User: My target is a FAS1 domain-containing protein. Which site does this minibinder cover?

Target: MKVFLTKFISIAVLSLTYMSTSALASHHNSQRLDIFETVVADPSLTTLVTAIRAARLEGTLKGKGPFTLFAPSNAAFVELSEGTLGDLLNVENKQKLAAILTYHVVAGKMTAADVVKLNKAKTVQGDDIVIDSSDGVKINNATVIKTNIMTSNGVIHIIDRVILPEI

Starting binder: QSLREQLEKDYEYRMKKAKEVGDPKAVRSLERMFKRILNVDDEEDREELMAILFFVFAIVELKFEKRKQQQ

Predicted starting complex, target first:
Amino acid sequence: MKVFLTKFISIAVLSLTYMSTSALASHHNSQRLDIFETVVADPSLTTLVTAIRAARLEGTLKGKGPFTLFAPSNAAFVELSEGTLGDLLNVENKQKLAAILTYHVVAGKMTAADVVKLNKAKTVQGDDIVIDSSDGVKINNATVIKTNIMTSNGVIHIIDRVILPEI
Amino acid sequence: QSLREQLEKDYEYRMKKAKEVGDPKAVRSLERMFKRILNVDDEEDREELMAILFFVFAIVELKFEKRKQQQ
Repeated sequence: MKVFLTKFISIAVLSLTYMSTSALASHHNSQRLDIFETVVADPSLTTLVTAIRAARLEGTLKGKGPFTLFAPSNAAFVELSEGTLGDLLNVENKQKLAAILTYHVVAGKMTAADVVKLNKAKTVQGDDIVIDSSDGVKINNATVIKTNIMTSNGVIHIIDRVILPEI
Repeated sequence: QSLREQLEKDYEYRMKKAKEVGDPKAVRSLERMFKRILNVDDEEDREELMAILFFVFAIVELKFEKRKQQQ
């Protein structure tokens, strides 16, 4: 019965899941997993999957790309302040989760070697992230802890904090 | 068994676990949000807000599980 909640919220996803098993298998036989599929397959990123689904951003991450995703680990989400969580639970802030998540996405394929050449990058959300490579790699206040997870439509880097847009 | 009844059962289960964490401010915020969601007329908005609520519950569950491992 807990499946009904998932099924109703994802009625289109449930139908696509049955058909997608056949279509995705055909699609996947020719190439690597896309960003969203790769995130779903990683047990350290299960909280991020829940956030992407809540914000209805699966389709965005399955797009053509290429994209670079700075993926917060489950441990990173545990460190979110109560103030930030409270803001997400305010009905007047309906789009805030999507804004936070798209702040983790940069258009283009940026390997770790590409990232360290930059001081900033514009995100899909619209604001810049600040890149500091002087002592490891930091994206704003987050440290990159795993790099260069290559996917069919981009690259994933895992970070140890959720990064928040300033506005 | 309606979707609303399933949402209420899932909420009650998750709220029970959240109260075990012992953060009264977080618990009050979750309760307030659920009550607001029950009064939202637009079905699409209501579903979106419930998904956000369950995302926050998942974070609360991770915090609780981490504390149990440390004991």

Advisor: It lies across a mostly helical surface, spanning roughly target T47 to R56 and N74 to L97. All structures and binding effects here are computed, not measured. I mark target residues as such; the rest are the binder's.

User: Does M33Q compromise recognition of the target?

Advisor: No, predicted recognition improves, making this candidate the reference. In helix 2, glutamine rests against target L89 as methionine did. Elsewhere, R36 gains a hydrogen bond to that leucine's backbone and D23 is no longer close to the like-charged target E82, although E44 loses its salt bridge to target R56. The benefit may be indirect.

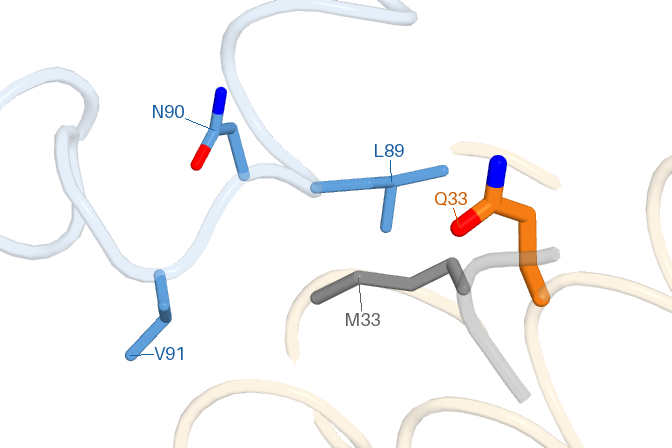
M33Q beside target L89, N90 and V91, with the old side chain gray, the new one orange and target residues blue. Here and below, any dashes link polar atoms that lie close in one sampled model; the discussion ignores those that don't recur across predictions.

User: Relative to the reference, is A26L/Q33F/R67K a tighter or looser binder?

Advisor: Tighter, by prediction, so it becomes the reference. L26 reaches target L85, which alanine did not, and F33 covers target V91 as well as L89. Position 67 stays off the interface. Larger nonpolar side chains plausibly suit this greasy patch, but the pose also shifts, and no single mutation can take the credit.

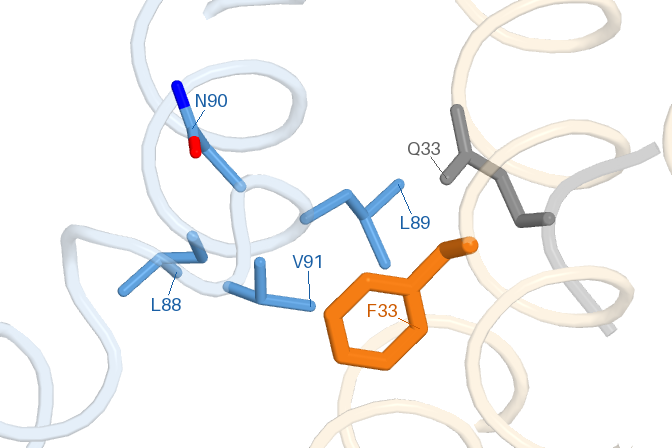
Q33F with target L88, L89, N90 and V91.

User: What's the binding outcome of S29Y/E47D/F55Y?

Advisor: A predicted reduction. Y29 adds target G86 to serine's contact with target L89, and position 47 still only grazes target R56. In helix 3, F55 nestles among target T47, T50, A51, F77 and L97; tyrosine loses the first of these. Its hydroxyl may be awkward in that largely nonpolar pocket.

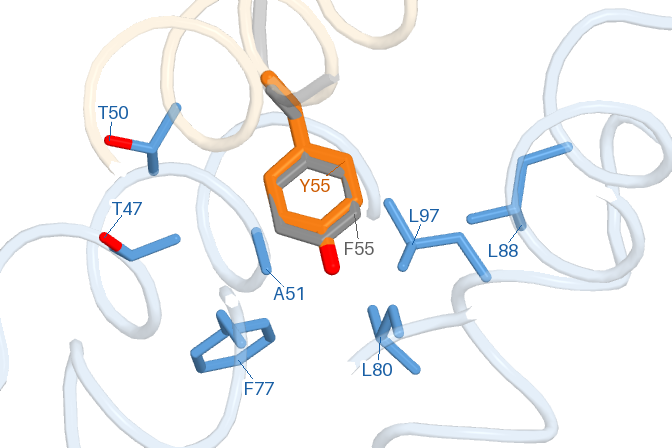
F55Y among target T47, T50, A51, F77 and L97, with the old binder overlaid on the new pose.

User: Would you expect F55L/V56A/L62H to loosen the binder's hold?

Advisor: Yes, the modelled hold loosens greatly. L55 falls short of target T47 and F77, and A56 loses target L85. H62 trades contact with target N74 for a hydrogen bond to target T47. Shrinking neighboring hydrophobic side chains probably leaves the interface underfilled.

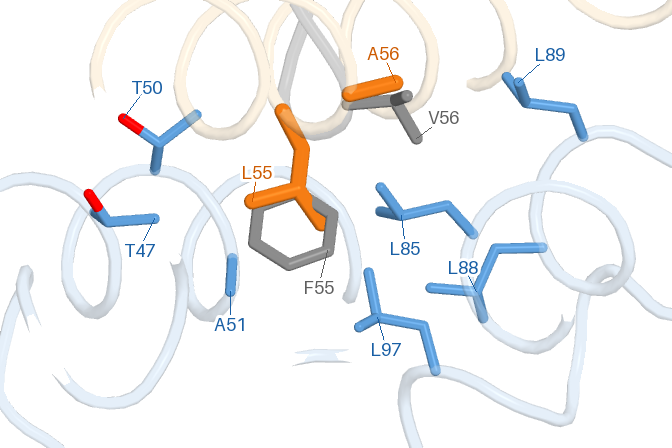
F55L/V56A near target T47, T50, A51, L85, L89 and L97.

User: Does R36I/E47D/L62F improve complementarity at the interface?

Advisor: No, predicted binding worsens. I36 keeps arginine's contact with target V91, F62 keeps leucine's with target N74 and V78, and D47 loses only a faint touch on target R56. Such similar contacts leave the decline unexplained.

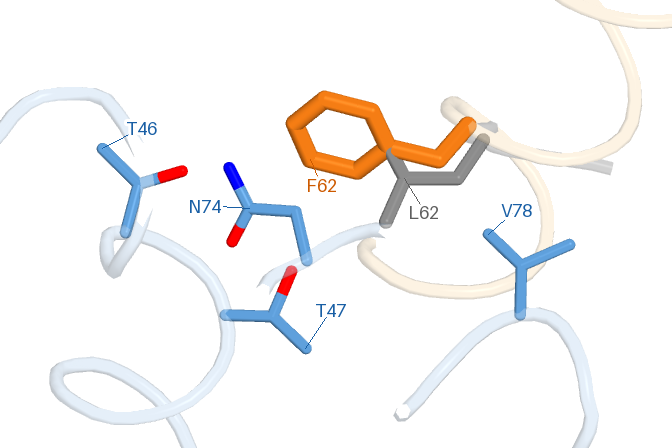
L62F with target T46, T47, N74 and V78.

User: Tell me what I52Y/F55V/I59L does to affinity.

Advisor: It lowers predicted affinity sharply. Y52 leaves target K94 for target L88 and L97, hydrogen bonding to the backbone there. But V55 retains only target A51, L59 loses target L85, and the pose shifts, pulling L26 off that same leucine. Tyrosine's gains apparently cannot offset the lost nonpolar packing.

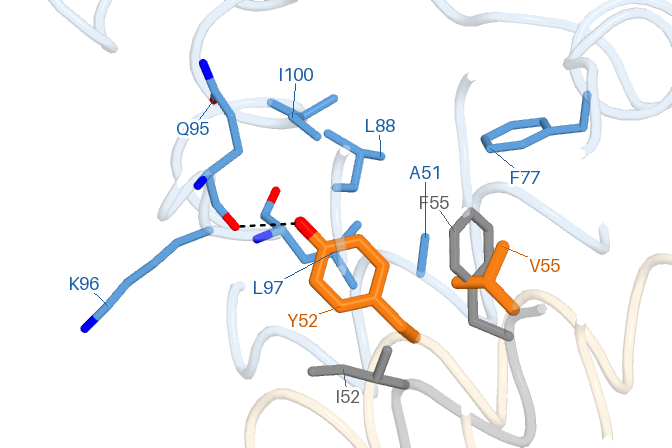
F55V/I52Y near target A51, F77, L88, Q95 and L97.

User: Does E47I/V56S/K63R compromise recognition?

Advisor: No, computed recognition is essentially unaffected, and the reference stays. R63 keeps lysine's hydrogen bonds to the backbone of target V78 and L80 and adds a salt bridge to target E82. Polar S56 only brushes target L85 and L89, where valine packed, and I47 makes no lasting contact. Gain and loss may cancel.

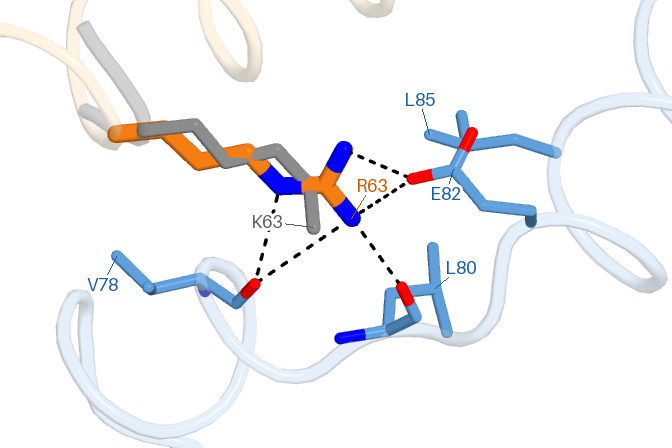
K63R with target V78, L80, E82 and L85.

User: Is F33R/E48N/F54Y tighter or looser than the reference?

Advisor: Much looser, as modelled. R33 replaces the ring's packing on target L89 and V91 with a hydrogen bond to the former's backbone. N48 gains a hydrogen bond to target R56, while position 54 still skims target T50. The pose shifts and L26 leaves target L85, suggesting that the new polar bonds substitute poorly for hydrophobic cover.

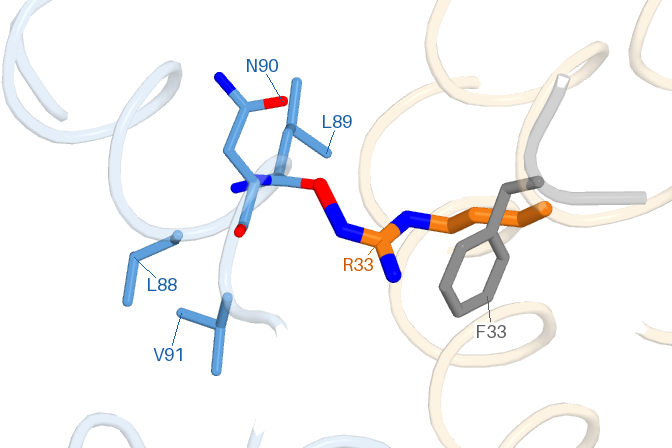
F33R beside target L88, L89, N90 and V91, with the old binder overlaid on the new pose.

User: What's the binding outcome of D23N/S29H/R36D?

Advisor: A predicted improvement, and this becomes the reference. Neutral N23 removes a loop's negative charge from beside target E82, and K25 now leans on that glutamate. H29 adds target G86 to its contact with target L89, while D36 still meets target V91. Relieved repulsion and broader packing are both plausible, but cannot be separated.

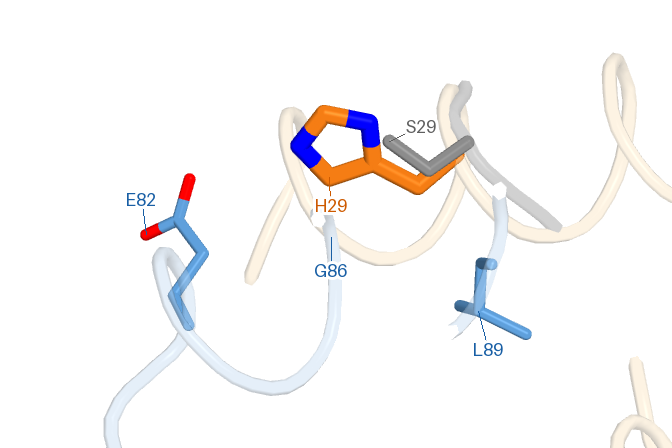
S29H with target E82, G86 and L89.

User: Would you expect K19R to loosen the hold?

Advisor: No, the predicted hold is about the same, so the reference stands. This helix 1 swap preserves the charge, and neither side chain steadily touches the target.

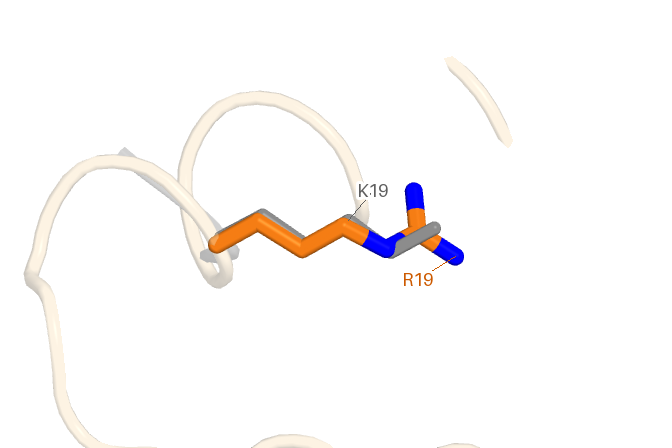
K19R, with the old binder overlaid on the new pose and no target residue close enough to draw.

User: Does Q1M/A18F/D45E improve complementarity?

Advisor: No, computed binding worsens. The longer E45 turns a glancing contact with target K94 into a salt bridge, and E48 pairs with target R56, but V56 loses target L85. Positions 1 and 18 remain off the interface, so any effect of theirs is presumably indirect.

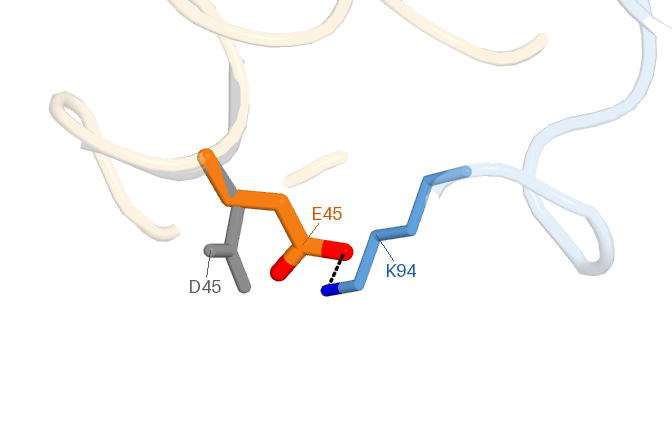
D45E with target K94.

User: Tell me what A18F/E44D/A58E does to affinity.

Advisor: Predicted affinity falls steeply. D44 exchanges the salt bridge to target R56 for a backbone hydrogen bond. E58 hydrogen bonds to target T50, where alanine had no steady contact, and F18 stays clear of the target. The pose shifts and helix 2 loses target E82, L85 and G86, which may account for the drop.

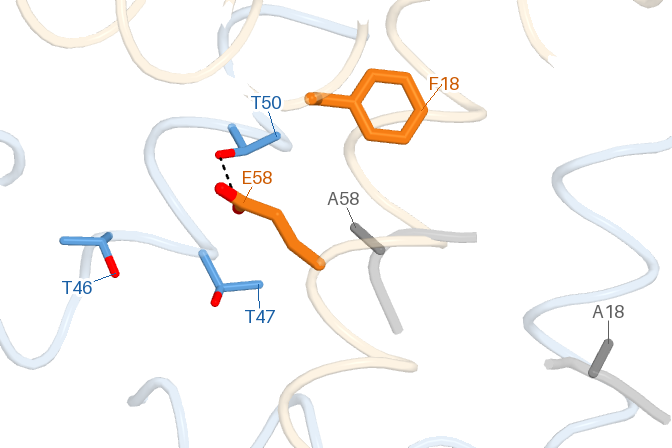
A58E/A18F, with target T46, T47 and T50.

User: Does Q6R/D45E/A58E compromise recognition?

Advisor: No, predicted recognition barely changes, and the reference stays. E45 again bridges to target K94, E58 hydrogen bonds to target T47 and T50, and position 6 remains away from the target. A58E is therefore tolerable in this combination. The added polar bonds bring no net gain, perhaps because these groups already interact well with water.

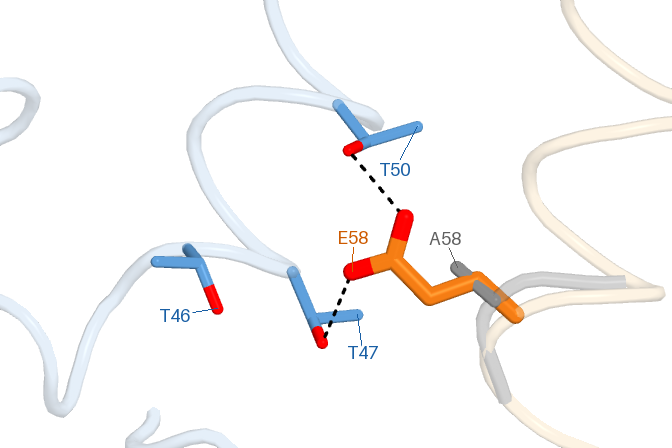
A58E with target T46, T47 and T50.

User: Is L30Y/F33W/F55V tighter or looser than the reference?

Advisor: Far looser, by prediction. Y30 hardly reaches target L89, where leucine packed, and W33 keeps target L89 and V91 but loses target N90. V55 gives up target T47, F77 and L97. As with the earlier small replacements at 55, an underfilled pocket is a likely contributor.

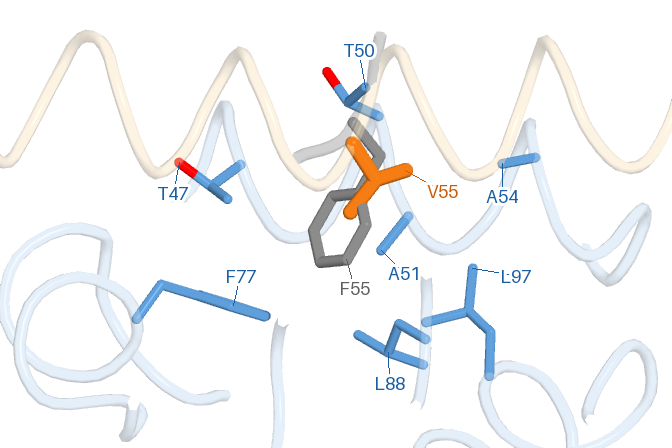
F55V among target T47, T50, A51, F77 and L97.

User: What's the binding outcome of F33Q/D36L/L49R?

Advisor: A modelled reduction. Q33 keeps only target L89, and L36 loses target V91. R49 hydrogen bonds to that valine's backbone but puts a positive charge beside target K94, where leucine packed. Glutamine outdid methionine at 33 earlier, yet it covers less than phenylalanine; that and the repulsion could both hurt.

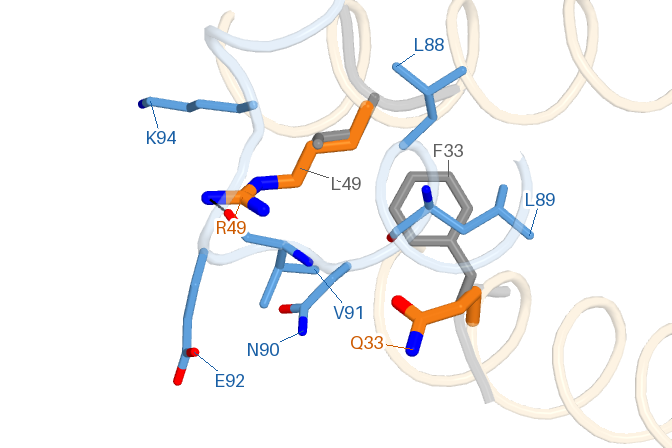
F33Q/L49R near target L89, N90, V91 and K94.

User: Would you expect R32I/A51I/K63F to loosen the hold?

Advisor: Yes, the predicted hold loosens considerably. I32 and F63 cannot donate the side-chain hydrogen bonds that arginine and lysine made to the backbone of target L89 and V78, respectively. F63 adds packing on target L85, though V56 loses it. I51 keeps target A54 and adds target I11. Lost backbone bonds, or crowding at 51, could be responsible.

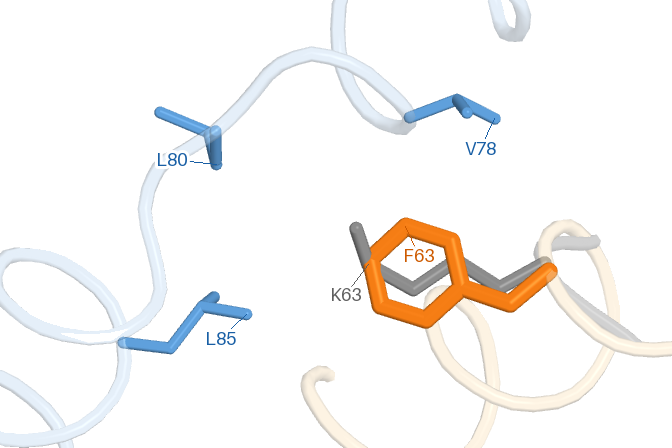
K63F with target V78, L80 and L85, with the old binder overlaid on the new pose.

User: Does D36E/V40Y/L62V improve complementarity?

Advisor: No, predicted binding worsens. E36 preserves contact with target V91, and Y40, in a loop, packs there more fully than valine did. However, the shorter V62 loses target T47 while keeping target N74 and V78, and H29 slips off target L89. Those losses may outweigh the gain.

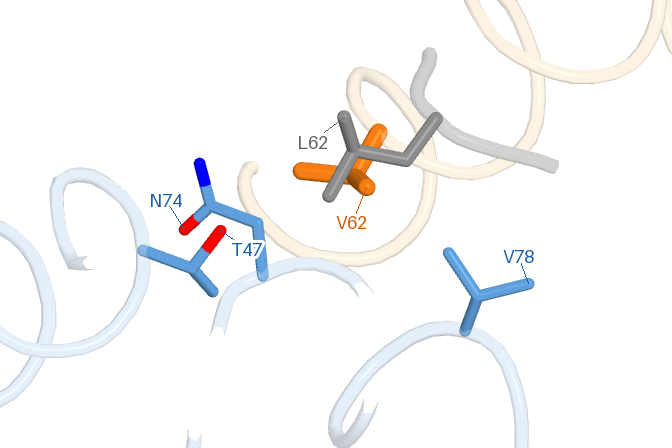
L62V with target T47, N74 and V78.

User: Which design comes out best overall?

Advisor: The one carrying D23N/A26L/S29H/M33F/R36D/R67K relative to the start. Its predicted binding is far better, and its interface is modelled with confidence.

Final binder: QSLREQLEKDYEYRMKKAKEVGNPKLVRHLERFFKDILNVDDEEDREELMAILFFVFAIVELKFEKKKQQQ

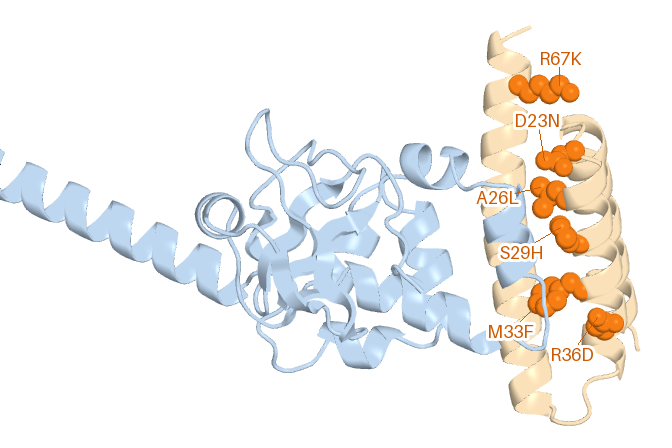
The final complex, with the target pale blue, the binder pale orange and side chains that differ from the start as orange spheres.

User: What does this target want from a binder?

Advisor: The predictions favor a hydrophobic center, although most mutations come in groups, so individual preferences are inferences. On helix 3, that means phenylalanine at 55 filling the pocket by target F77 and L97, supported by nonpolar L49, I52, V56, I59 and L62. On helix 2, L26, H29, L30 and F33 cover the stretch from target L85 to V91.

Around the edge, they favor hydrogen bond donors that reach the target's backbone, arginine at 32 and lysine or arginine at 63, along with E44 opposite target R56 and a neutral residue at 23.

They disfavor shrinking F55, replacing F33 with arginine, and placing like charges beside target E82 or K94. Extra salt bridges and hydrogen bonds at the rim do not reliably improve predicted binding, especially when nonpolar packing is lost.